Fitting a nanobody to an eCIS core domain

A proline in a loop is the landmark of this site on an eCIS core domain-containing protein from Chitinophagaceae. Its rigid ring offers a small nonpolar surface, and the starting nanobody gathers tyrosine, tryptophan and alanine side chains around it. Every structure and binding outcome here comes from prediction, and nothing has been measured.

The target sequence: MEKIKVRIHEKSLLALLAAKRLKVPAVAMVIGDTIHLHGVSKEIFLADAAWVRHEVCHVRQYRQWGLWAFLYHYFREYLRNGYVNNSFEVAARAAESDPAMLEGVEIH

The starting nanobody: EVQLVESGGGVVQPGGSLRLSCAASGFTGSLKIMYWYRQAAGIERELIARITDDGRANYVDSVKGRFTISRDNSENTMYLQMNSLRAEDTGLYYCAALESKYGDWGSSGYWGQGTLVTVSS

Computed backbone of the complex, before any changes:
């Protein structure tokens, strides 16, 4: 049985830079199998199941498409439809209420 | 102009209580997430409590059971009830808010100026 392994990187420099560019207090940003955090601890992030499901949905998208293909299609969607209507972000928001999103997932 | 104004800080004895408020004004949408951060001298600012507009609240372990975050969406005001205060709770408490759930393009984040809490005997 194959499990999806997800890593959490607290106080990530990449997430810090994203937070500064977006002018937001806290960020969770997925790259590959890793959720990068800034402005929020692993503990607080993990306590919000909807937030965790949202980010794990992106991990599943990376696994489905591969790193480069996902990035290409994500930013193409972003350029065409914007952030809110980006199909990958629409799916992640739908995942927030899906308890099955975390099935077979190990978070480290 | 968007403003977050903290109030309720002060000096209190160990074991005492304080209630912090953060009033938000001047924004055009709704604030999806509001936060309390704490900064002690010589330490980087840390998130201690967070609340969504639908009432989901999360806390760092060091304040769990002692602090309660709440919000009044009709007034866009957030509160932090701080009970059983300890010396290590001393610091500058900042309110922060975000117009989107997770920080997105076209969303804005805001910070207050802070309110000082001192716990001393």
């Amino acid at each position: 049985m194959e499990k999806i392994k997800v890593r959490i990187h607290e106080k990530s420099l990449l997430a810090l830079l994203a937070a500064k560019r977006l002018k937001v207090p806290a960020v969770a940003m997925v790259i590959g199998d890793t959720i990068h955090l800034h402005g929020v601890s692993k503990e607080i992030f993990l306590a919000d199941a909807a937030w965790v499901r949202h980010e794990v949905c992106h991990v599943r998208q990376y696994r489905q498409w591969g790193l480069w293909a996902f990035l290409y299609h994500y930013f193409r969607e972003y350029l065409r439809n914007g952030y809110v209507n980006n199909s990958f972000e629409v799916a992640a928001r739908a995942a927030e209420s899906d308890p099955a999103m975390l099935e077979g997932v190990e978070i480290h | 102009e968007v403003q977050l104004v903290e109030s309720g800080g002060g000096v209190v004895q160990p074991g005492g209580s304080l209630r912090l408020s953060c009033a938000a004004s001047g924004f055009t949408g709704s604030l999806k997430i509001m936060y309390w951060y704490r900064q002690a001298a010589g330490i980087e600012r840390e998130l201690i409590a967070r609340i969504t507009d639908d009432g989901r609240a999360n806390y760092v372990d060091s304040v769990k059971g002692r602090f309660t975050i709440s919000r009044d969406n009709s007034e866009n005001t957030m509160y932090l009830q701080m009970n059983s205060l300890r010396a290590e709770d001393t610091g500058l408490y900042y309110c922060a808010a975000l117009e989107s759930k997770y920080g997105d393009w076209g969303s804005s984040g805001y910070w207050g100026q802070g309110t000082l809490v001192t716990v001393s005997s």

Numbering runs sequentially along each chain, without an antibody scheme. The proline is target P25, and the binder meets it with Y35, Y37, A96 and W111. Elsewhere, the binder's CDR2 loop pairs R50 and R56 with target D48, while its CDR3 loop lays Y102 and W105 against the target's helices. Each step makes one or more substitutions in the incumbent, the best binder so far.

Step 1 is R56K, at a CDR2 arginine that forms a salt bridge with target D48. The variant is predicted to bind worse and is dropped. It has no reliable placement on the target, so its contacts are unknown. Lysine keeps the positive charge, which suggests that charge alone does not decide what suits this position.

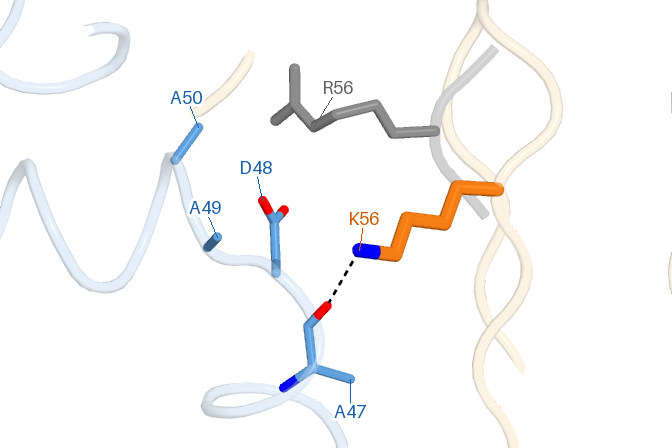
R56K near target A47, D48, A49 and A50, with the old side chain in gray, the new one in orange and target residues in blue. Here and below, any dashes link polar atoms that lie close in one sampled model; the text counts only contacts that most of the models share.

Step 2, G109I, replaces a CDR3 glycine whose backbone hydrogen bonds to the backbone of target K23. It comes out far behind in the prediction, with no dependable binding mode. A branched side chain may crowd the close approach of the two chains, or forbid a backbone shape that glycine allows.

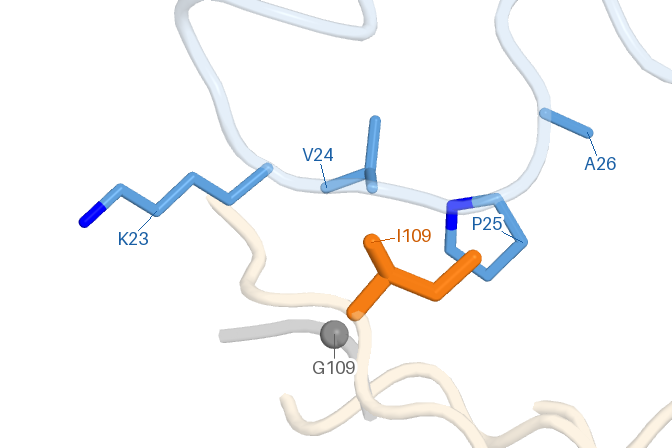
G109I overlaid on the earlier pose, beside target K23, V24, P25 and A26.

Step 3 is Y35I + R50Y + N58W + W105V. Binder Y35 rests on target P25, R50 pairs with target D48 and touches W51, N58 hydrogen bonds to the backbone of target A47, and W105 lies against target L22 and Y78. The set is computed to be strongly unfavorable, and the complex becomes uncertain. Giving up a salt bridge and aromatic surface together is plausibly costly, but no single substitution can be blamed.

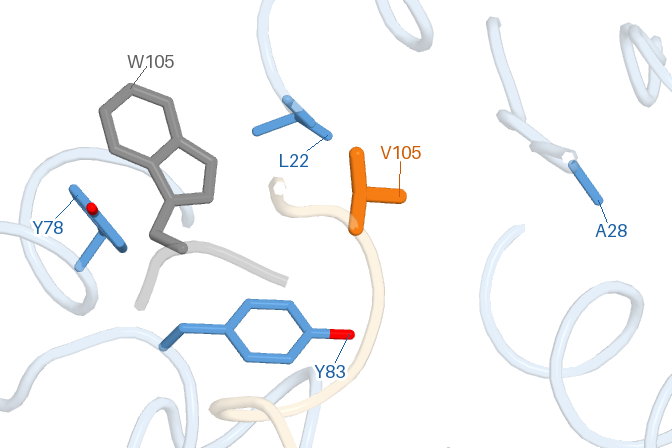
W105V overlaid on the earlier pose, among target L22, A28, Y78 and Y83.

Step 4 combines Y35F + G103N + W105F + G109T. It revisits the binder's contacts with the proline, the L22 and Y78 patch and the K23 backbone of the target, and adds G103, a CDR3 glycine that grazes target L22 and V24. Predicted binding is much worse, and no clear arrangement emerges. Both aromatic positions stay aromatic, so the lost glycines are reasonable suspects, as is the smaller ring at 105.

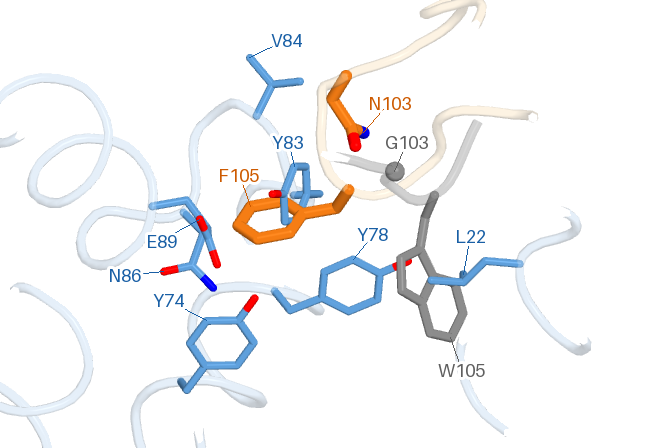
W105F and G103N overlaid on the earlier pose, with target residues including L22, Y74, Y78 and Y83.

Step 5 brings N58Y + A96Y + G103M + G109E, changing the same glycines, the asparagine against target A47 and the alanine against target P25. These are predicted to destabilize the complex severely, leaving no trustworthy contacts to read. One possibility is that tyrosine cannot fit where alanine meets the proline.

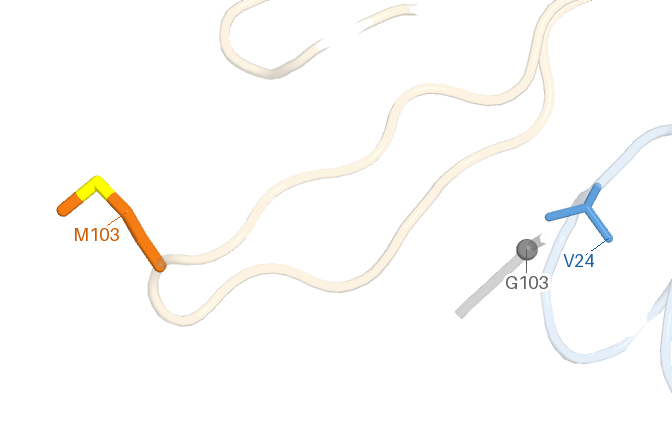
G103M overlaid on the earlier pose, next to target V24.

Step 6 is R56Y + Y102S + D104M + W105S. Binder Y102 sits against target W51 and H54 and hydrogen bonds to E96. Binder D104 touches target Y83, while R56 and W105 hold the salt bridge and nonpolar patch already described. The variant falls far behind in the prediction and finds no definite position. Trading large rings for serines probably removes much of CDR3's contact surface.

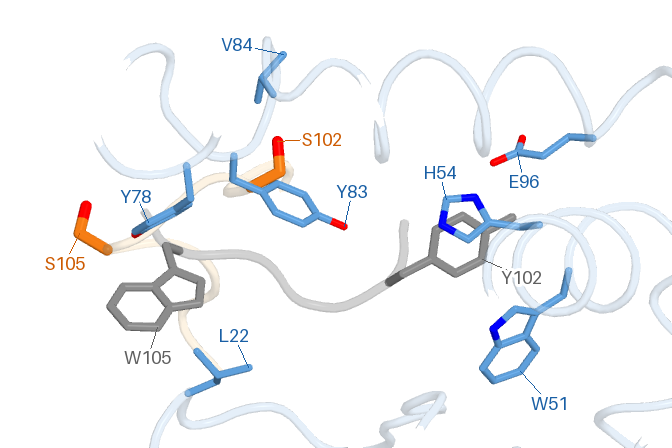
Y102S and W105S overlaid on the earlier pose, with target residues including L22, W51, H54, Y78 and E96.

Step 7 tries Y35H + N58P + Y59K + Y102T. Binder Y59 only brushes target E43 and I44, whereas the others meet target P25, A47 and the surface around W51, respectively. The computed effect is heavily unfavorable, and the geometry is unresolved. Proline could distort CDR2, and threonine is probably too short to stand in for tyrosine. The starting design remains the incumbent.

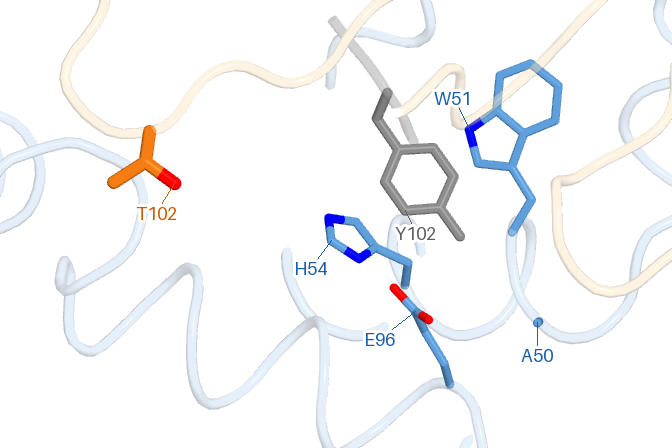
Y102T overlaid on the earlier pose, facing target A50, W51, H54 and E96.

Step 8 makes G103T alone, at the glycine that grazes target L22 and V24. It comes out ahead in the prediction and becomes the incumbent. The threonine has no consistent target contact, and the binder loses the K101 salt bridge to target E96, along with D104's contact with target Y83 and W105's with target L22. The contacts do not explain the gain, though CDR3 may be settling into a different shape.

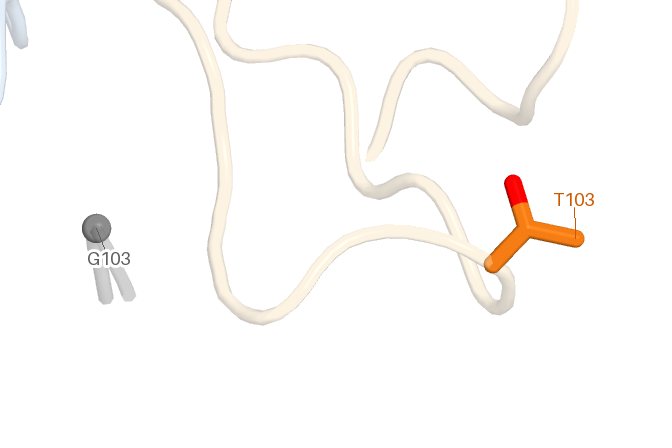
G103T with the old binder overlaid on the new pose and no target residue near enough to draw.

Step 9 is W105P, at a tryptophan that now leans on target G82. This variant is predicted to bind much worse and is set aside. The proline scarcely reaches target L22, although binder D104 regains target Y83. In this version of the loop, the large ring may supply packing that nothing else replaces.

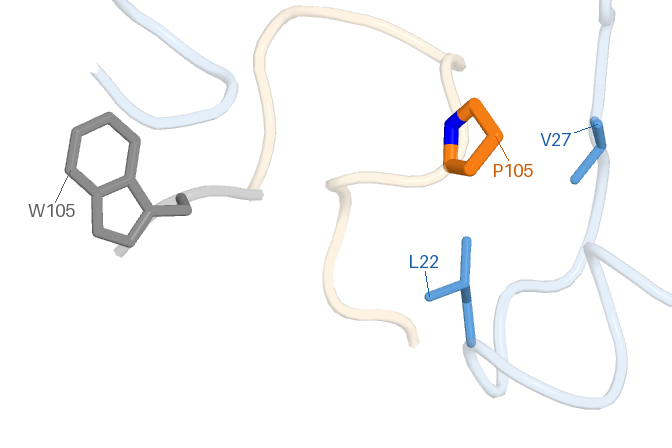
W105P near target L22 and V27, with the old binder overlaid on the new pose.

Step 10, S107F, changes a CDR3 serine at the fringe of target L22 and V24. It is computed to be very unfavorable, with no credible docked structure. Those target residues are nonpolar, so the likely trouble is the bulk of the ring.

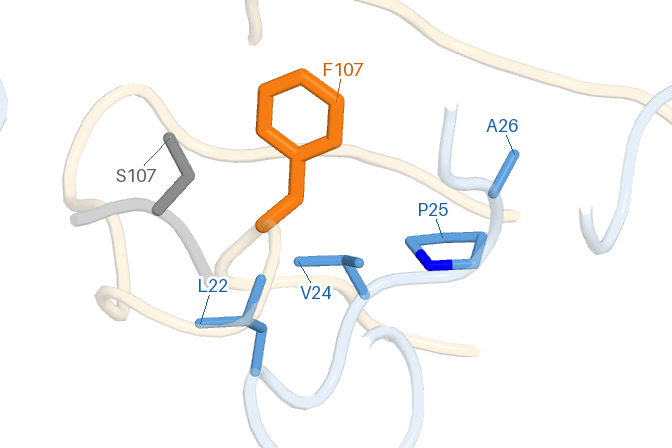
S107F overlaid on the earlier pose, beside target L22, V24, P25 and A26.

Step 11 is I33A + R56L + L98Q + D104Y. Binder I33 and D104 have no regular target partner in the incumbent, R56 pairs with target D48 and touches A50, and L98 rests on target V24. Together the substitutions are predicted to stabilize the complex, and all are carried forward.

The new Y104 lies against target Y83, V84 and R93, Q98 meets target P25, L56 touches target D48 without a salt bridge, and A33 stays out of steady contact. Binder Y102 gains a hydrogen bond to target D48, while Y35 and N58 reach target A26 and I44, respectively. Broader packing may outweigh the lost charge pair, but the credit belongs to the whole set.

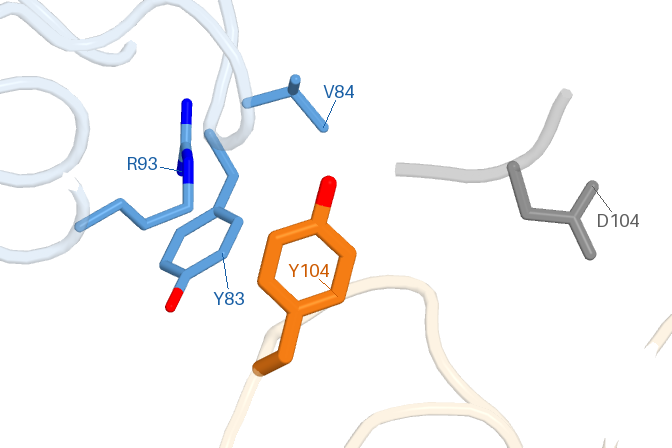
D104Y with target Y83, V84 and R93, the old binder overlaid on the new pose.

Step 12 repeats W105P, with the tryptophan now against target L22 and Y83. The prediction is essentially level, so the incumbent stays. Proline contacts target Y78 and hydrogen bonds to it through the backbone. Binder Q98 gains a hydrogen bond to the backbone of target A26, while the links from E44 to target K11 and from Y102 to target D48 disappear. The contrast with step 9 suggests that the intervening substitutions leave the interface less reliant on tryptophan.

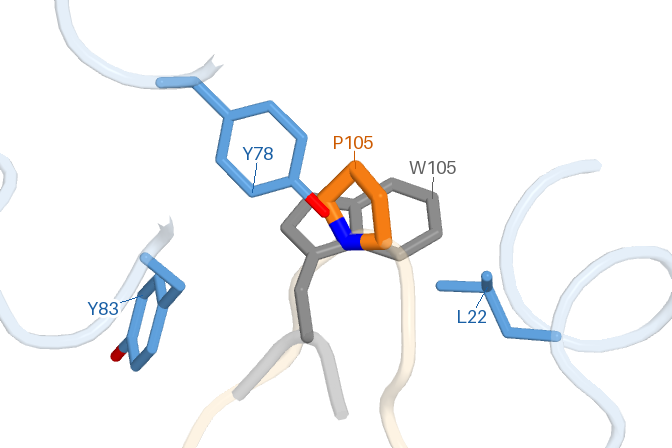
W105P among target L22, Y78 and Y83.

Step 13 tries S107V, at the serine bordering target L22 and V24. Predicted binding is about unchanged, and the serine is kept. Valine does settle against both residues, but other contacts go, including binder N58 with target A47 and V60 with target I44. Gains and losses may cancel. Valine seems easier to accommodate than phenylalanine, although they are tested in different incumbents.

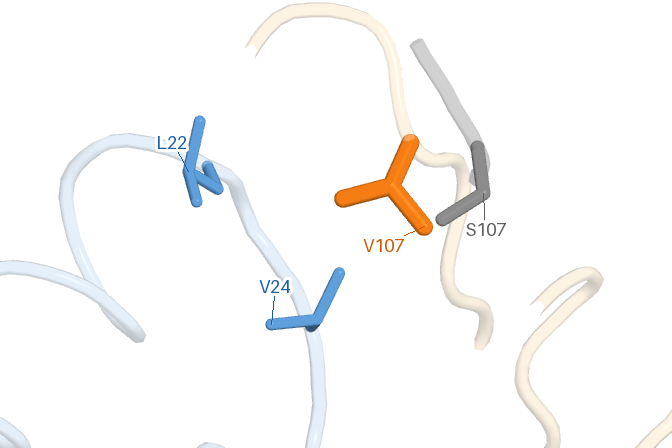
S107V beside target L22 and V24.

Step 14, Y35F, removes the hydroxyl from the CDR1 ring that covers target P25 and A26. The computed result is roughly a tie, and the incumbent stands. Phenylalanine makes the same contacts, which implies that the ring does the work here.

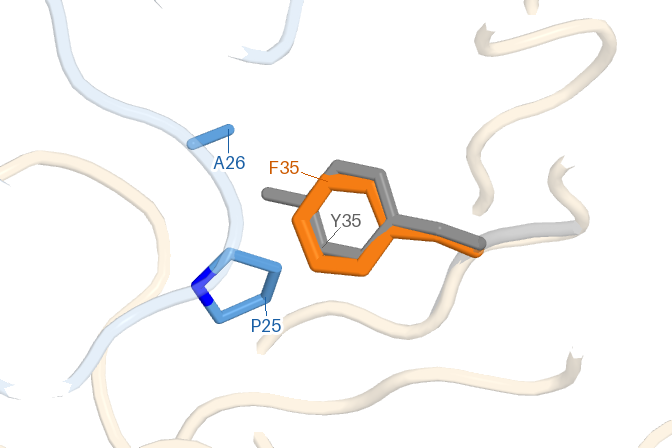
Y35F next to target P25 and A26.

Step 15 is T52V + A97I + Y102R + S108T. Binder Y102 hydrogen bonds to target D48 and lies against A50, W51 and E96. The others are marginal, with T52 near target D48, A97 near target P25 and S108 near target K23 and V24. The set comes out far behind in the prediction. Arginine forms a salt bridge with target D48 and keeps the tyrosine's other neighbors, and the remaining new residues touch little. Binder K64 gains a salt bridge to target E43, but Y104 loses target Y83. Added charge pairs may be a poor exchange for aromatic packing, though Y102R is not tested alone.

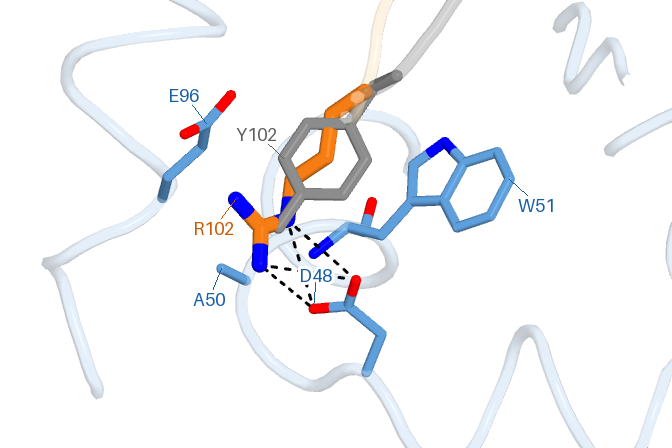
Y102R among target D48, A50, W51 and E96.

Step 16 makes A96K, at the CDR3 alanine against target P25. It is predicted to destabilize the complex greatly, and no convincing placement remains. A long, charged side chain probably suits neither the space nor the nonpolar surroundings of the proline.

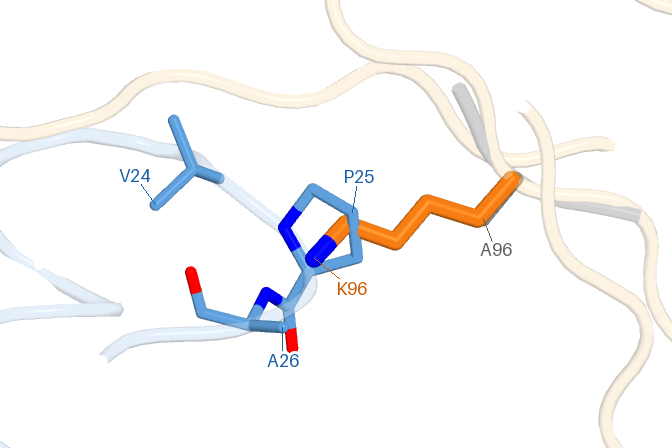
A96K overlaid on the earlier pose, near target V24, P25 and A26.

Step 17, Q98W, changes the glutamine that also touches target P25. Binding is predicted to be far worse, with the binder's position left in doubt. Leucine and glutamine have both been accommodated here, so tryptophan may simply be too large.

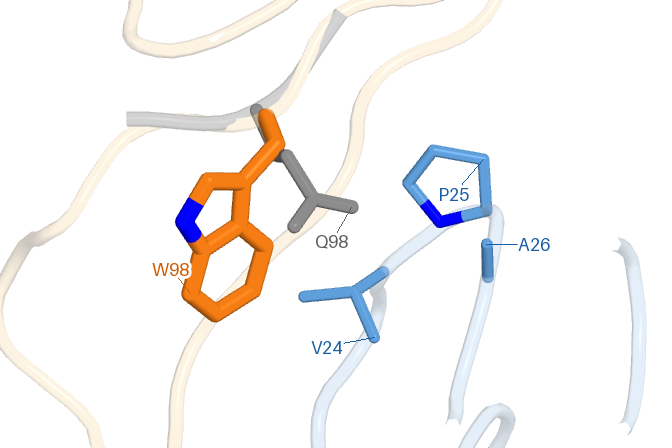
Q98W overlaid on the earlier pose, facing target V24, P25 and A26.

Step 18 is T28I, at a CDR1 threonine with no persistent target contact. It is computed to be favorable and is kept. Isoleucine has no such contact either, but binder Q98 gains a hydrogen bond to the backbone of target A26, and T103 loses a contact with target V27. Any effect is presumably indirect, and the contacts offer no clear cause.

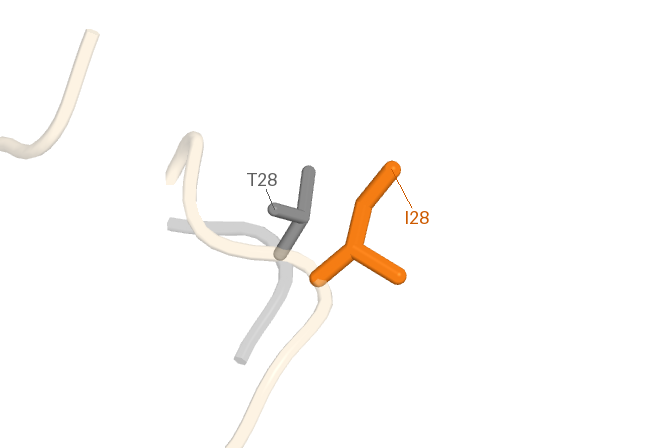
T28I, with no target residue close enough to be shown.

The best design overall carries T28I + I33A + R56L + L98Q + G103T + D104Y. It is predicted to bind far better than the start, with moderate confidence in the modelled interface.

Its sequence: EVQLVESGGGVVQPGGSLRLSCAASGFIGSLKAMYWYRQAAGIERELIARITDDGLANYVDSVKGRFTISRDNSENTMYLQMNSLRAEDTGLYYCAAQESKYTYWGSSGYWGQGTLVTVSS

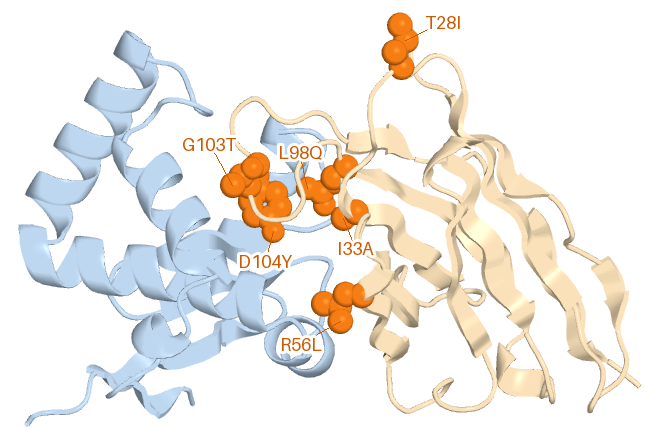
The whole final complex, with the target in pale blue, the binder in pale orange and side chains that differ from the start as orange spheres.

The predictions favor a binder that fits closely around target P25. That means rings at binder 35, 37 and 111, with tyrosine or phenylalanine serving about equally at 35. It also means a small alanine at 96, a medium side chain such as glutamine at 98, and glycine at 109 against the backbone of target K23. Around target D48 and W51, the favored design keeps binder R50 for its salt bridge and Y102 for its ring and hydrogen bond, while L47, N58 and V60 cover target I44.

Toward target Y78 and Y83, the predictions favor threonine at binder 103 and, as part of a set, tyrosine at 104. Tryptophan is the safer choice at 105, where proline is tolerated in only one of two settings. They disfavor lysine at 56 or 96, isoleucine at 109, large rings at 98 or 107, and sets of substitutions that strip away several established contacts at once.